# Fitting a nanobody to an Embleya DUF4240 protein

Our target is a DUF4240 domain-containing protein from Embleya: MPCVNPQSPPPPPDHLPDSFWERVEDVCRDPGGVDAALRALDPADLVRFHREFLDAVVELLDDPFTPYLPDSEDGAEDVAHWVVSRGRAYYRSLWASPETFPAWRPGLPGVHVGRIASIHHDLTGESLDWDWQD

Our starting binder is a nanobody of 119 residues: QVKLEESGGGLVQAGRSLRLSCAASEHLSGVYYLGWFRQAPGKERESVAVIKVISGITSYADSVKGRFTISRDNAKKTLYLQMNSLKPEDTAVYYCAARYWFRREFDSWGQGTQVTVSS

Computed backbone of the complex, before any changes:
């Protein structure tokens, strides 16, 4: 059960700060430059970006989007990452109209949390371990 | 899969309080949701309380709002359910559960702990 209270109104995520969405815009401005943009962030910023990006992605993998997601888990993840990568305005438009959730296609551009984790490891030699730390 | 072990269940009089604990170990990376579920005899298992690991946002079943509180201690890798103002209808086996961010459902479960509320 992805949501505990299925009758609760779906809140647009408003806990994600302006700085997160500014970073999404900066990193994703050039689709071919995403990796370079991520490598330019210092490690603390990569950790924070990873946590915030994943939080935004997971909200799309739950109600009210569930009926519109691709059938496969990998496909749904790909599309969700692409949605977040397109920025705040697009992200919020989907919360207003969940039925417009985009279809999967191969080669979707943007950020993937796995790539953030990989780059962090390249830069520091350490794994991201966010889930039980603060 | 993360290993989960509940404790703190027992027999308690209506109106009293009880605190359940759930110790988490192994394979913790990637767990995004933690929750408490319960199953009363002859009924389907139901969600009681859930916490999102990153944001800390909580949600509760309507039947427990204002009485139950989910919380966690990251250093101890322990999830809690504080149950106040207990009612006989809260009698159930309570389960701790976890969901990885890449899954669409909770798929890691503890063994359960019995809570019995006498009138």
């Amino acid at each position: 059960m992805p949501c505990v209270n299925p009758q609760s109104p779906p809140p647009p995520p408003d806990h994600l700060p302006d700085s997160f969405w500014e970073r999404v815009e900066d990193v994703c401005r050039d689709p071919g430059g995403v990796d370079a943009a991520l490598r330019a962030l210092d490690p603390a910023d990569l950790v924070r970006f990873h946590r915030e990006f994943l939080d935004a992605v997971v909200e799309l993998l739950d109600d009210p989007f569930t009926p519109y997601l691709p059938d496969s888990e990998d496909g749904a993840e790909d599309v969700a990452h692409w949605v977040v990568s397109r920025g705040r305005a697009y992200y919020r438009s989907l919360w207003a109209s969940p039925e417009t959730f985009p279809a999967w296609r191969p080669g979707l551009p943007g950020v993937h949390v796995g790539r953030i984790a990989s780059i962090h490891h390249d830069l520091t030699g350490e794994s991201l371990d966010w889930d039980w730390q603060d | 899969q993360v290993k989960l072990e509940e404790s703190g269940g027992g027999l308690v009089q209506a109106g009293r309080s009880l605190r359940l604990s759930c110790a988490a170990s192994e394979h913790l990376s990637g767990v995004y949701y933690l929750g408490w579920f319960r199953q009363a005899p002859g009924k389907e298992r139901e969600s009681v309380a859930v916490i999102k690991v990153i944001s800390g946002i909580t949600s509760y079943a309507d039947s427990v709002k204002g009485r139950f509180t989910i919380s966690r201690d990251n250093a101890k890798k322990t999830l809690y359910l504080q149950m106040n103002s207990l009612k006989p209808e809260d009698t159930a086996v309570y389960y701790c559960a976890a969901r990885y961010w890449f899954r669409r459902e909770f798929d890691s479960w503890g063994q359960g702990t019995q809570v019995t509320v006498s009138s």

The site is largely acidic. Target helices present Asp55, Glu59, Glu73 and Glu77 alongside hydrophobic Leu54, Val58 and Leu61, while loops contribute Asp62, Asp63, Trp130 and Trp132. All three nanobody binding loops, the CDRs, reach this site at the outset, as does some framework. Residues are numbered sequentially along each chain, without an antibody numbering scheme.

Every structure and outcome here is a computational prediction, and none is an experimental observation. We build each variant from the best design so far, the incumbent, and compare the two.

## 1. F102Y

We begin in CDR3 with F102Y, which is predicted to be tolerated. Phenylalanine only grazes target Glu73 and Glu77, and tyrosine does the same, its added hydroxyl finding no steady partner. We keep the starting design.

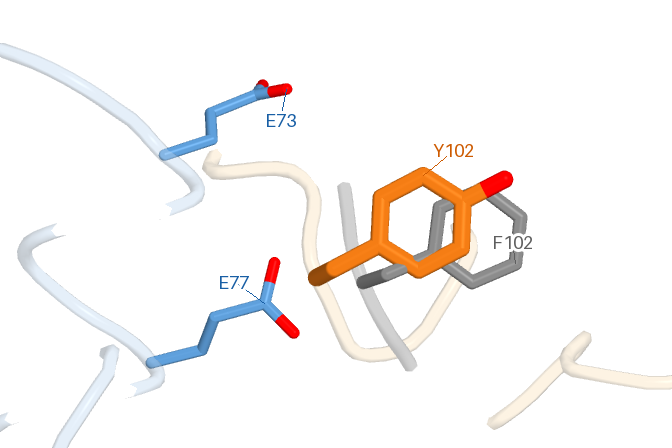
F102Y beside target Glu73 and Glu77, with the old side chain gray, the new one orange and target residues blue. Only one of the repeated predictions is pictured each time, with dashes for its possible hydrogen bonds; the discussion ignores those that don't recur across predictions.

## 2. I57T

In CDR2, I57T leaves predicted affinity about level. Isoleucine rests against target His15, whereas the smaller, polar threonine holds no contact, and binder Ile54 also loses target Leu54. These contacts seem dispensable here, but the incumbent stays.

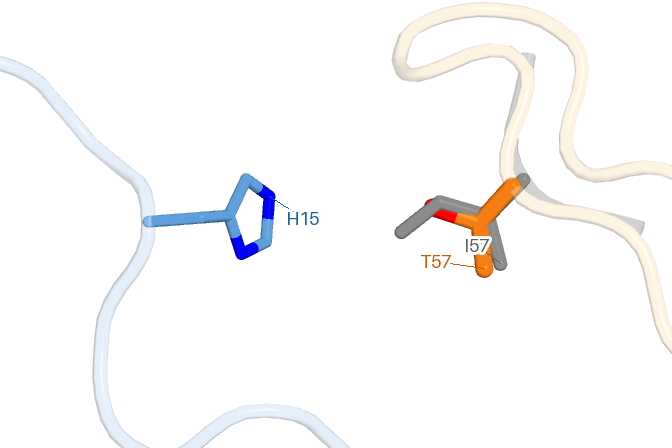
I57T beside target His15.

## 3. V31P

V31P, in CDR1, is predicted to be severely damaging. Valine merely brushes target Trp130, Asp131 and Trp132, yet with proline the nanobody cannot be placed reliably. Proline restricts the backbone and removes an amide hydrogen, so a distorted loop is a plausible cause.

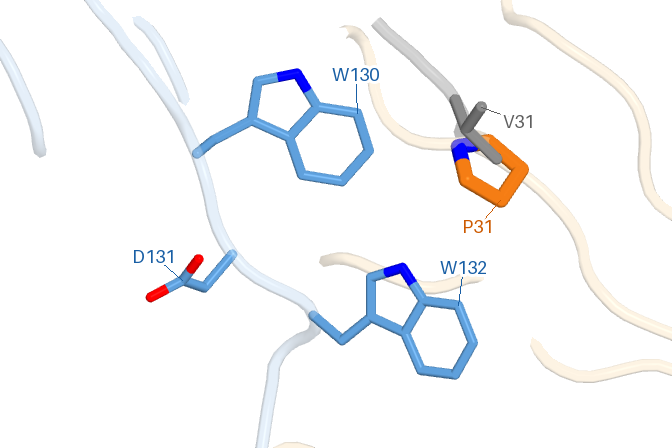
V31P with target Trp130, Asp131 and Trp132.

## 4. G30R, Y33R and F102Y

Now G30R and Y33R in CDR1 join F102Y, and the modelled interface improves. Where glycine skimmed target Trp130 and Asp131, Arg30 forms a salt bridge with target Glu77. Arg33 trades tyrosine's packing on target Val58 and hydrogen bond to Asp62 for a salt bridge with that aspartate. Tyr102 settles against target Glu73.

Nearby, binder Ile54 takes over from Tyr32 at target Asp55. Positive charge plausibly suits this acidic surface, though we cannot divide the credit yet. All three substitutions carry forward.

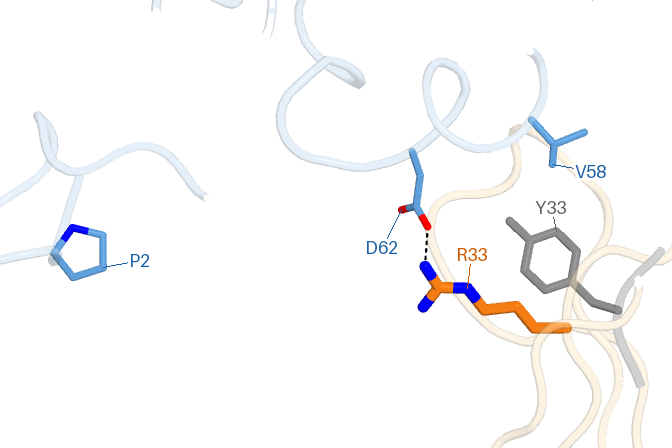
Y33R with target Pro2, Val58 and Asp62.

## 5. R30E

With the charge reversal R30E, predicted affinity falls. The salt bridge to target Glu77 disappears, and glutamate makes only glancing contact with target Trp130. This single substitution suggests that position 30 prefers positive to negative charge. Arg30 stays.

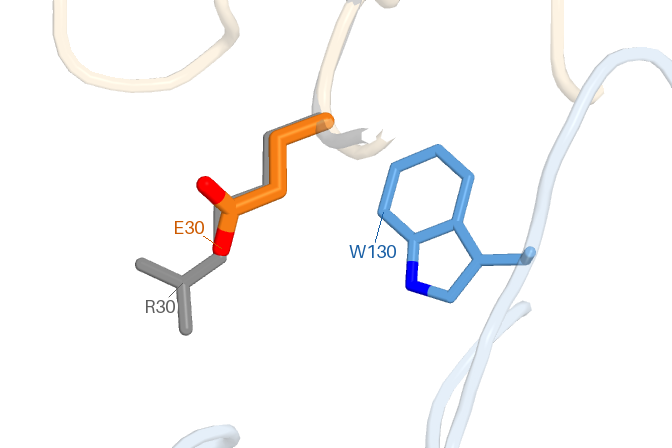
R30E near target Trp130, with the old binder laid onto the new pose.

## 6. Y32H and I54L

Y32H in CDR1 and I54L in CDR2 together make little difference by the score. Histidine keeps tyrosine's contact with target Val58 but hydrogen-bonds to target Asp62 instead of Glu59. Leucine preserves isoleucine's packing on target Leu54, Asp55 and Val58 while losing that on Arg51 and Trp130. Contacts gained elsewhere, including in CDR3, bring no net advantage, so the incumbent holds.

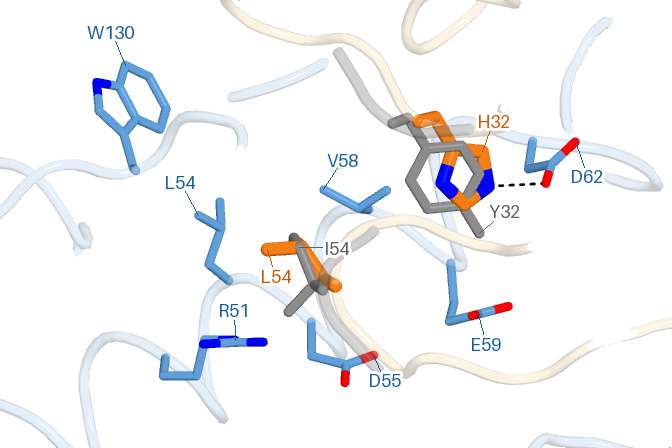
I54L and Y32H among target Arg51, Leu54, Asp55, Val58, Glu59, Asp62 and Trp130.

## 7. I57F, R99T and W101V

I57F, with R99T and W101V in CDR3, is predicted to be tolerated. Position 57 moves from target His15 to Pro11, and threonine gives up arginine's salt bridge to target Asp62. Valine exchanges tryptophan's hydrogen bond and packing at target Glu77 for hydrophobic contact with Val58 and Trp130. Gains may offset losses, and nothing is carried forward.

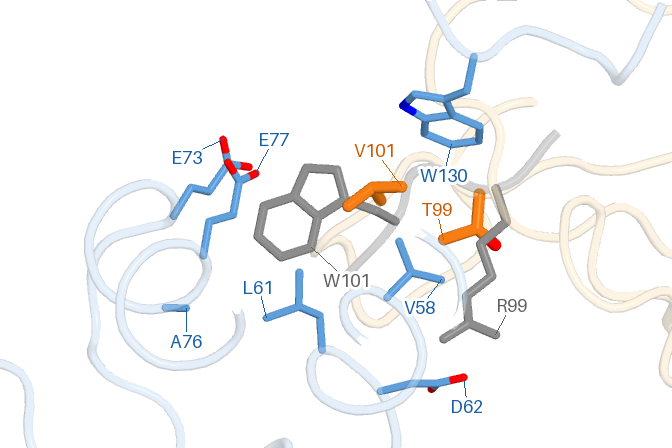
W101V and R99T with target residues including Val58, Asp62, Glu77 and Trp130.

## 8. K52N and I54D

Two CDR2 substitutions, K52N and I54D, make predicted affinity fall sharply. In the incumbent, Lys52 pairs with target Glu59, and Ile54 covers a patch including target Leu54, Asp55 and Val58. The variant has no dependable docking arrangement. Removing a positive charge while putting a carboxylate against a hydrophobic, acidic patch probably explains this, though either change could dominate.

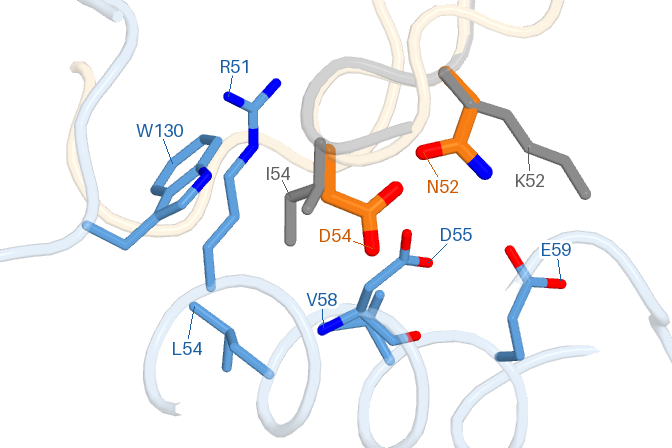
I54D and K52N, laid onto the earlier design's pose, near target Leu54, Asp55, Val58 and Glu59.

## 9. Y32S

Back in CDR1, Y32S is predicted to be advantageous. Tyrosine lay against target Val58 and hydrogen-bonded to Glu59, while serine hardly reaches the target. The gains appear elsewhere: binder Arg72 meets target Trp132, binder Arg99 pairs with target Asp63, and binder Tyr102 makes a backbone-to-backbone hydrogen bond with target Leu61.

A smaller side chain may let the loops settle, although the latter two contacts also arose in variant 6 without benefit. This is our new incumbent.

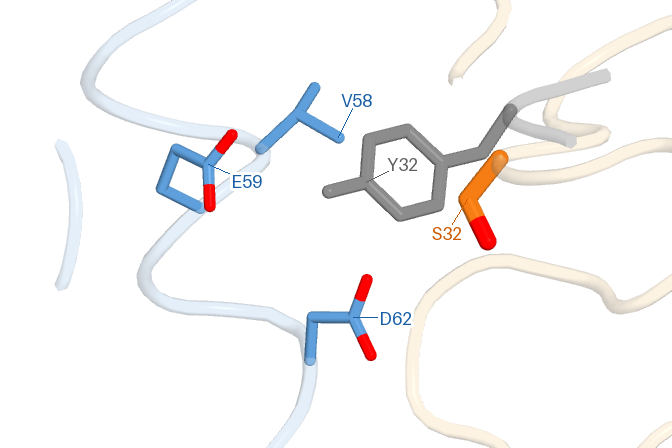
Y32S with target Val58, Glu59 and Asp62.

## 10. V53D, I54Y and S55N

The CDR2 variant V53D, I54Y and S55N is far inferior by the score. Binder Val53 and Ser55 had only faint contacts, while Ile54 sat against target Leu54 and Asp55. Now no convincing complex emerges. Added negative charge or a bulky ring could be responsible, but the effects cannot be separated.

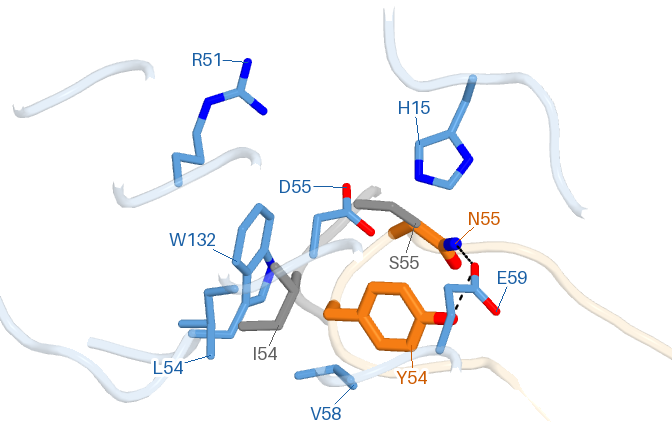
I54Y and S55N with target residues including His15, Arg51, Leu54 and Asp55.

## 11. S32D, S55I and R103M

With S32D, S55I and R103M, one in each CDR, the modelled interface deteriorates badly. All three original residues touched the target lightly. The nanobody now docks differently, with Ile55 on target Leu61, Met103 lacking a partner, and Asp32 close to target Glu77. That meeting of like charges is probably unfavorable, though it need not explain the whole loss.

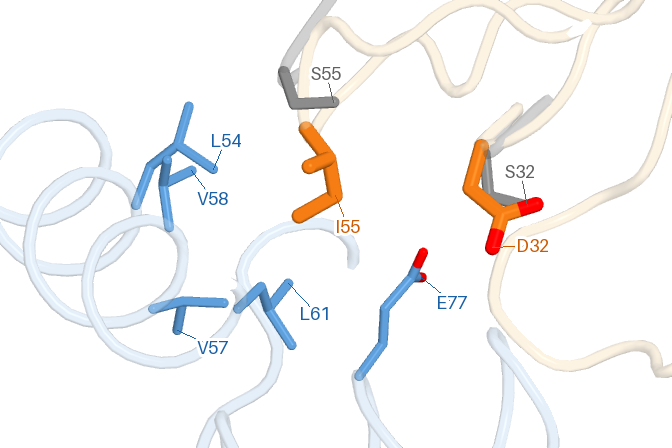
S55I and S32D near target Leu54, Val57, Val58, Leu61 and Glu77, with the old binder laid onto the new pose.

## 12. S29M, R99N and R103N

Combine S29M in CDR1 with R99N and R103N, and predicted affinity falls steeply. Positions 29 and 103 remain marginal contacts, but Asn99 loses the salt bridges to target Asp62 and Asp63. Binder Arg104 picks up the latter, while binder Leu34 leaves target Trp132. Removing two positive charges may contribute, although variant 7 lost Arg99 without net harm.

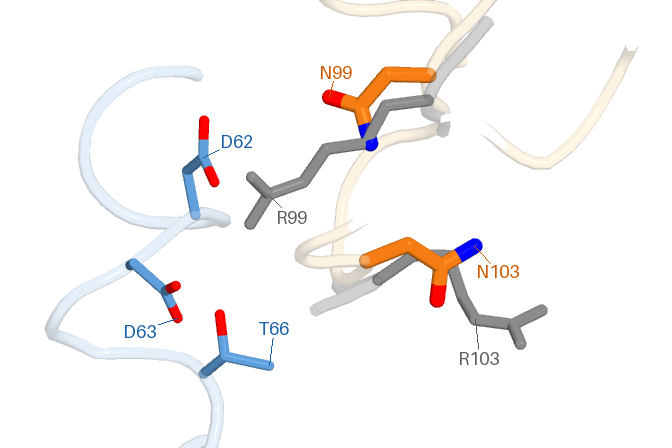
R99N and R103N with target Asp62, Asp63 and Thr66.

## 13. W101Y

W101Y alone is predicted to be damaging. Tryptophan spans target Leu54, Val58, Leu61, Glu77 and Trp130, and tyrosine no longer reaches Leu54 or Glu77. Binder Lys52 also loses its packing on target Glu59. New framework hydrogen bonds apparently fail to compensate, and the hydroxyl may suit this largely hydrophobic patch poorly.

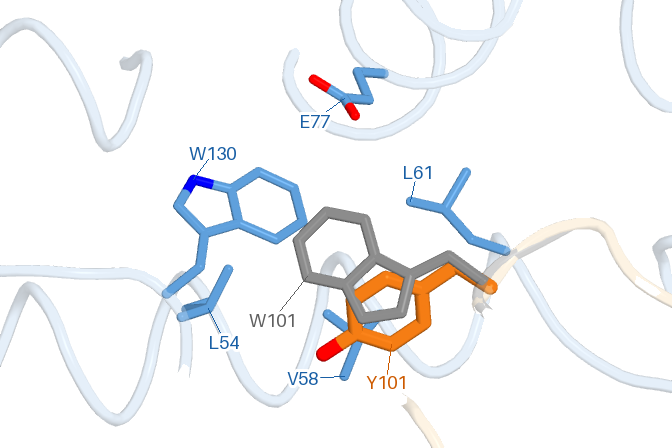
W101Y among target Leu54, Val58, Leu61, Glu77 and Trp130.

## 14. S55R, I57R and R99K

S55R, I57R and R99K give a variant that is markedly inferior by the score. Previously Ser55 lay near target His15 and Asp55, Ile57 leaned on that histidine, and Arg99 bridged target Asp62 and Asp63. Now the binding geometry is uncertain. The long arginines may crowd CDR2; extra positive charge does not automatically help on an acidic target.

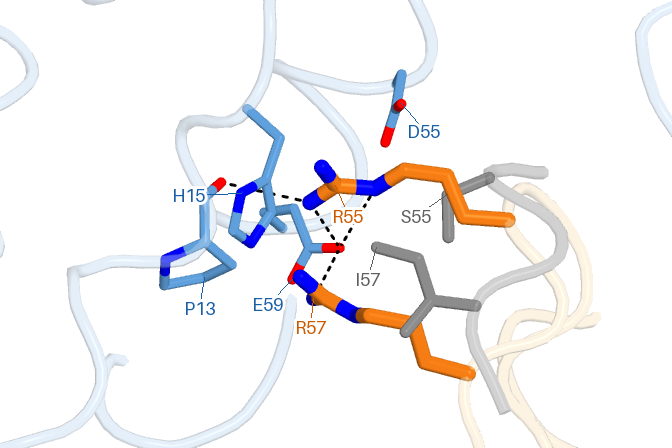
S55R and I57R with target Pro13, His15, Asp55 and Glu59.

## 15. L34P

L34P, at the end of CDR1, sends predicted affinity far down. Leucine packs against target Trp132, whereas the proline variant finds no trustworthy placement. Beyond removing that contact, proline may disrupt the backbone where the loop joins the framework.

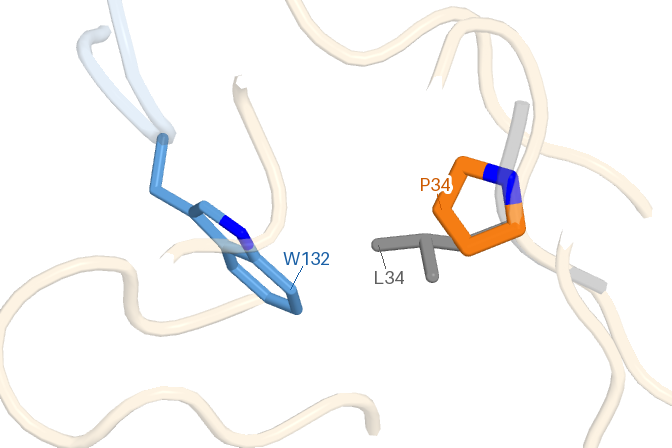
L34P beside target Trp132, with the variant laid onto the earlier design's pose.

## 16. R33Y, Y102F and R103E

Two reversions, R33Y and Y102F, together with R103E, are predicted to be tolerated. The pose shifts, and Tyr33 loses the salt bridges to target Asp62 and Asp63. Phe102 gives up the hydrogen bond to target Glu77 but keeps the backbone bond to Leu61 and much of the ring packing. Position 103 stays peripheral. The contacts do not explain why losing salt bridges costs so little. The incumbent remains variant 9.

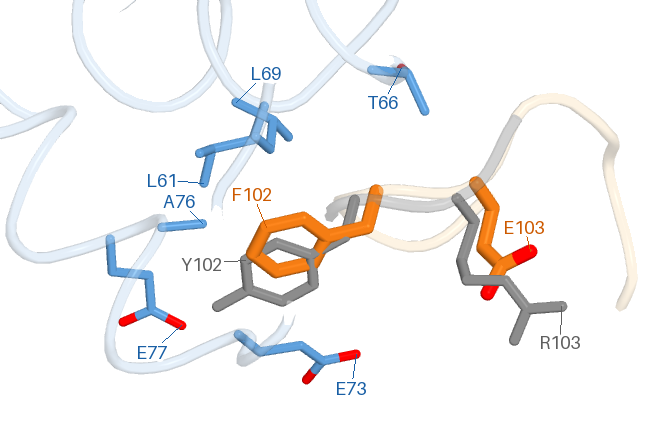
Y102F and R103E with target Leu61, Thr66, Leu69, Glu73, Ala76 and Glu77.

## 17. K52R, S55Q and R104W

Under K52R, S55Q and R104W, the modelled interface deteriorates drastically. Lys52 had paired with target Glu59, Ser55 had made little contact, and Arg104 in CDR3 had rested on target Pro67. No reliable arrangement replaces these. Every new side chain is larger, so crowding is possible, but we cannot name a culprit.

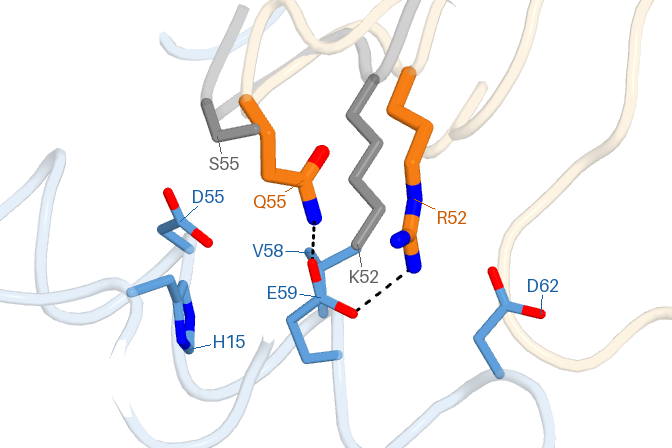
S55Q and K52R with target His15, Asp55, Val58, Glu59 and Asp62.

## 18. S29I and W101I

With S29I and W101I, predicted affinity rises. Ile29, like serine, only skims the target. Ile101 lets go of target Leu54 but retains Val58, Leu61, Glu77 and Trp130. Binder Ile54 gains target Val58, while Tyr102 trades packing on target Leu61 and a hydrogen bond to Glu77 for contacts with target Leu69 and the Pro70 backbone.

A compact hydrophobic residue at 101 may let its neighbors fit better, though neither substitution is tested alone. Both carry forward.

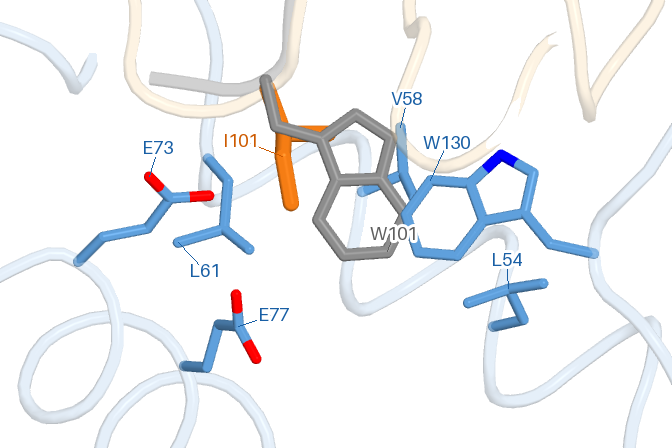
W101I among target Leu54, Val58, Leu61, Glu73, Glu77 and Trp130.

## What the predictions favor

The best design overall is variant 18: QVKLEESGGGLVQAGRSLRLSCAASEHLIRVSRLGWFRQAPGKERESVAVIKVISGITSYADSVKGRFTISRDNAKKTLYLQMNSLKPEDTAVYYCAARYIYRREFDSWGQGTQVTVSS

It carries S29I, G30R, Y32S, Y33R, W101I and F102Y. It is far superior to the start by the score, and its interface is predicted with confidence.

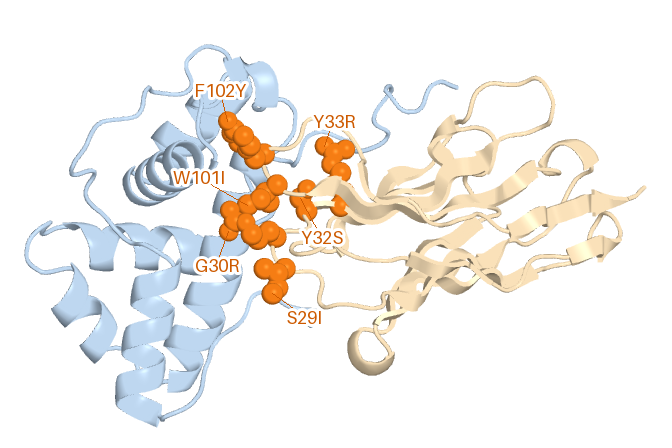
The final complex, with the target pale blue, the binder pale orange and side chains that differ from the start as orange spheres.

The predictions favor hydrophobic packing accompanied by well-placed positive charges. Binder Ile54 and Ile101 cover the patch around target Val58, with leucine tolerated at 54 in combination and tyrosine inferior to tryptophan at 101. Position 102 suits an aromatic ring, with its backbone bonded to target Leu61. Binder Leu28, Leu34 and nearby framework gather around target Trp132, and a small serine is preferred to tyrosine at 32.

Among the charges, the clearest case is binder Arg30, facing target Glu73 and Glu77. Binder Lys52 pairs with target Glu59, and binder Arg33 and Arg99 with target Asp62 and Asp63, although each of those two arginines is replaceable in one combination.

The predictions discourage proline at binder positions 31 and 34 and glutamate at 30. More tentatively, since these changes always come with others, they discourage aspartate at 32, 53 or 54, replacing Lys52, and enlarging Ser55. The favored binder keeps CDR2 close to its original chemistry and places positive charge where a target carboxylate is within reach.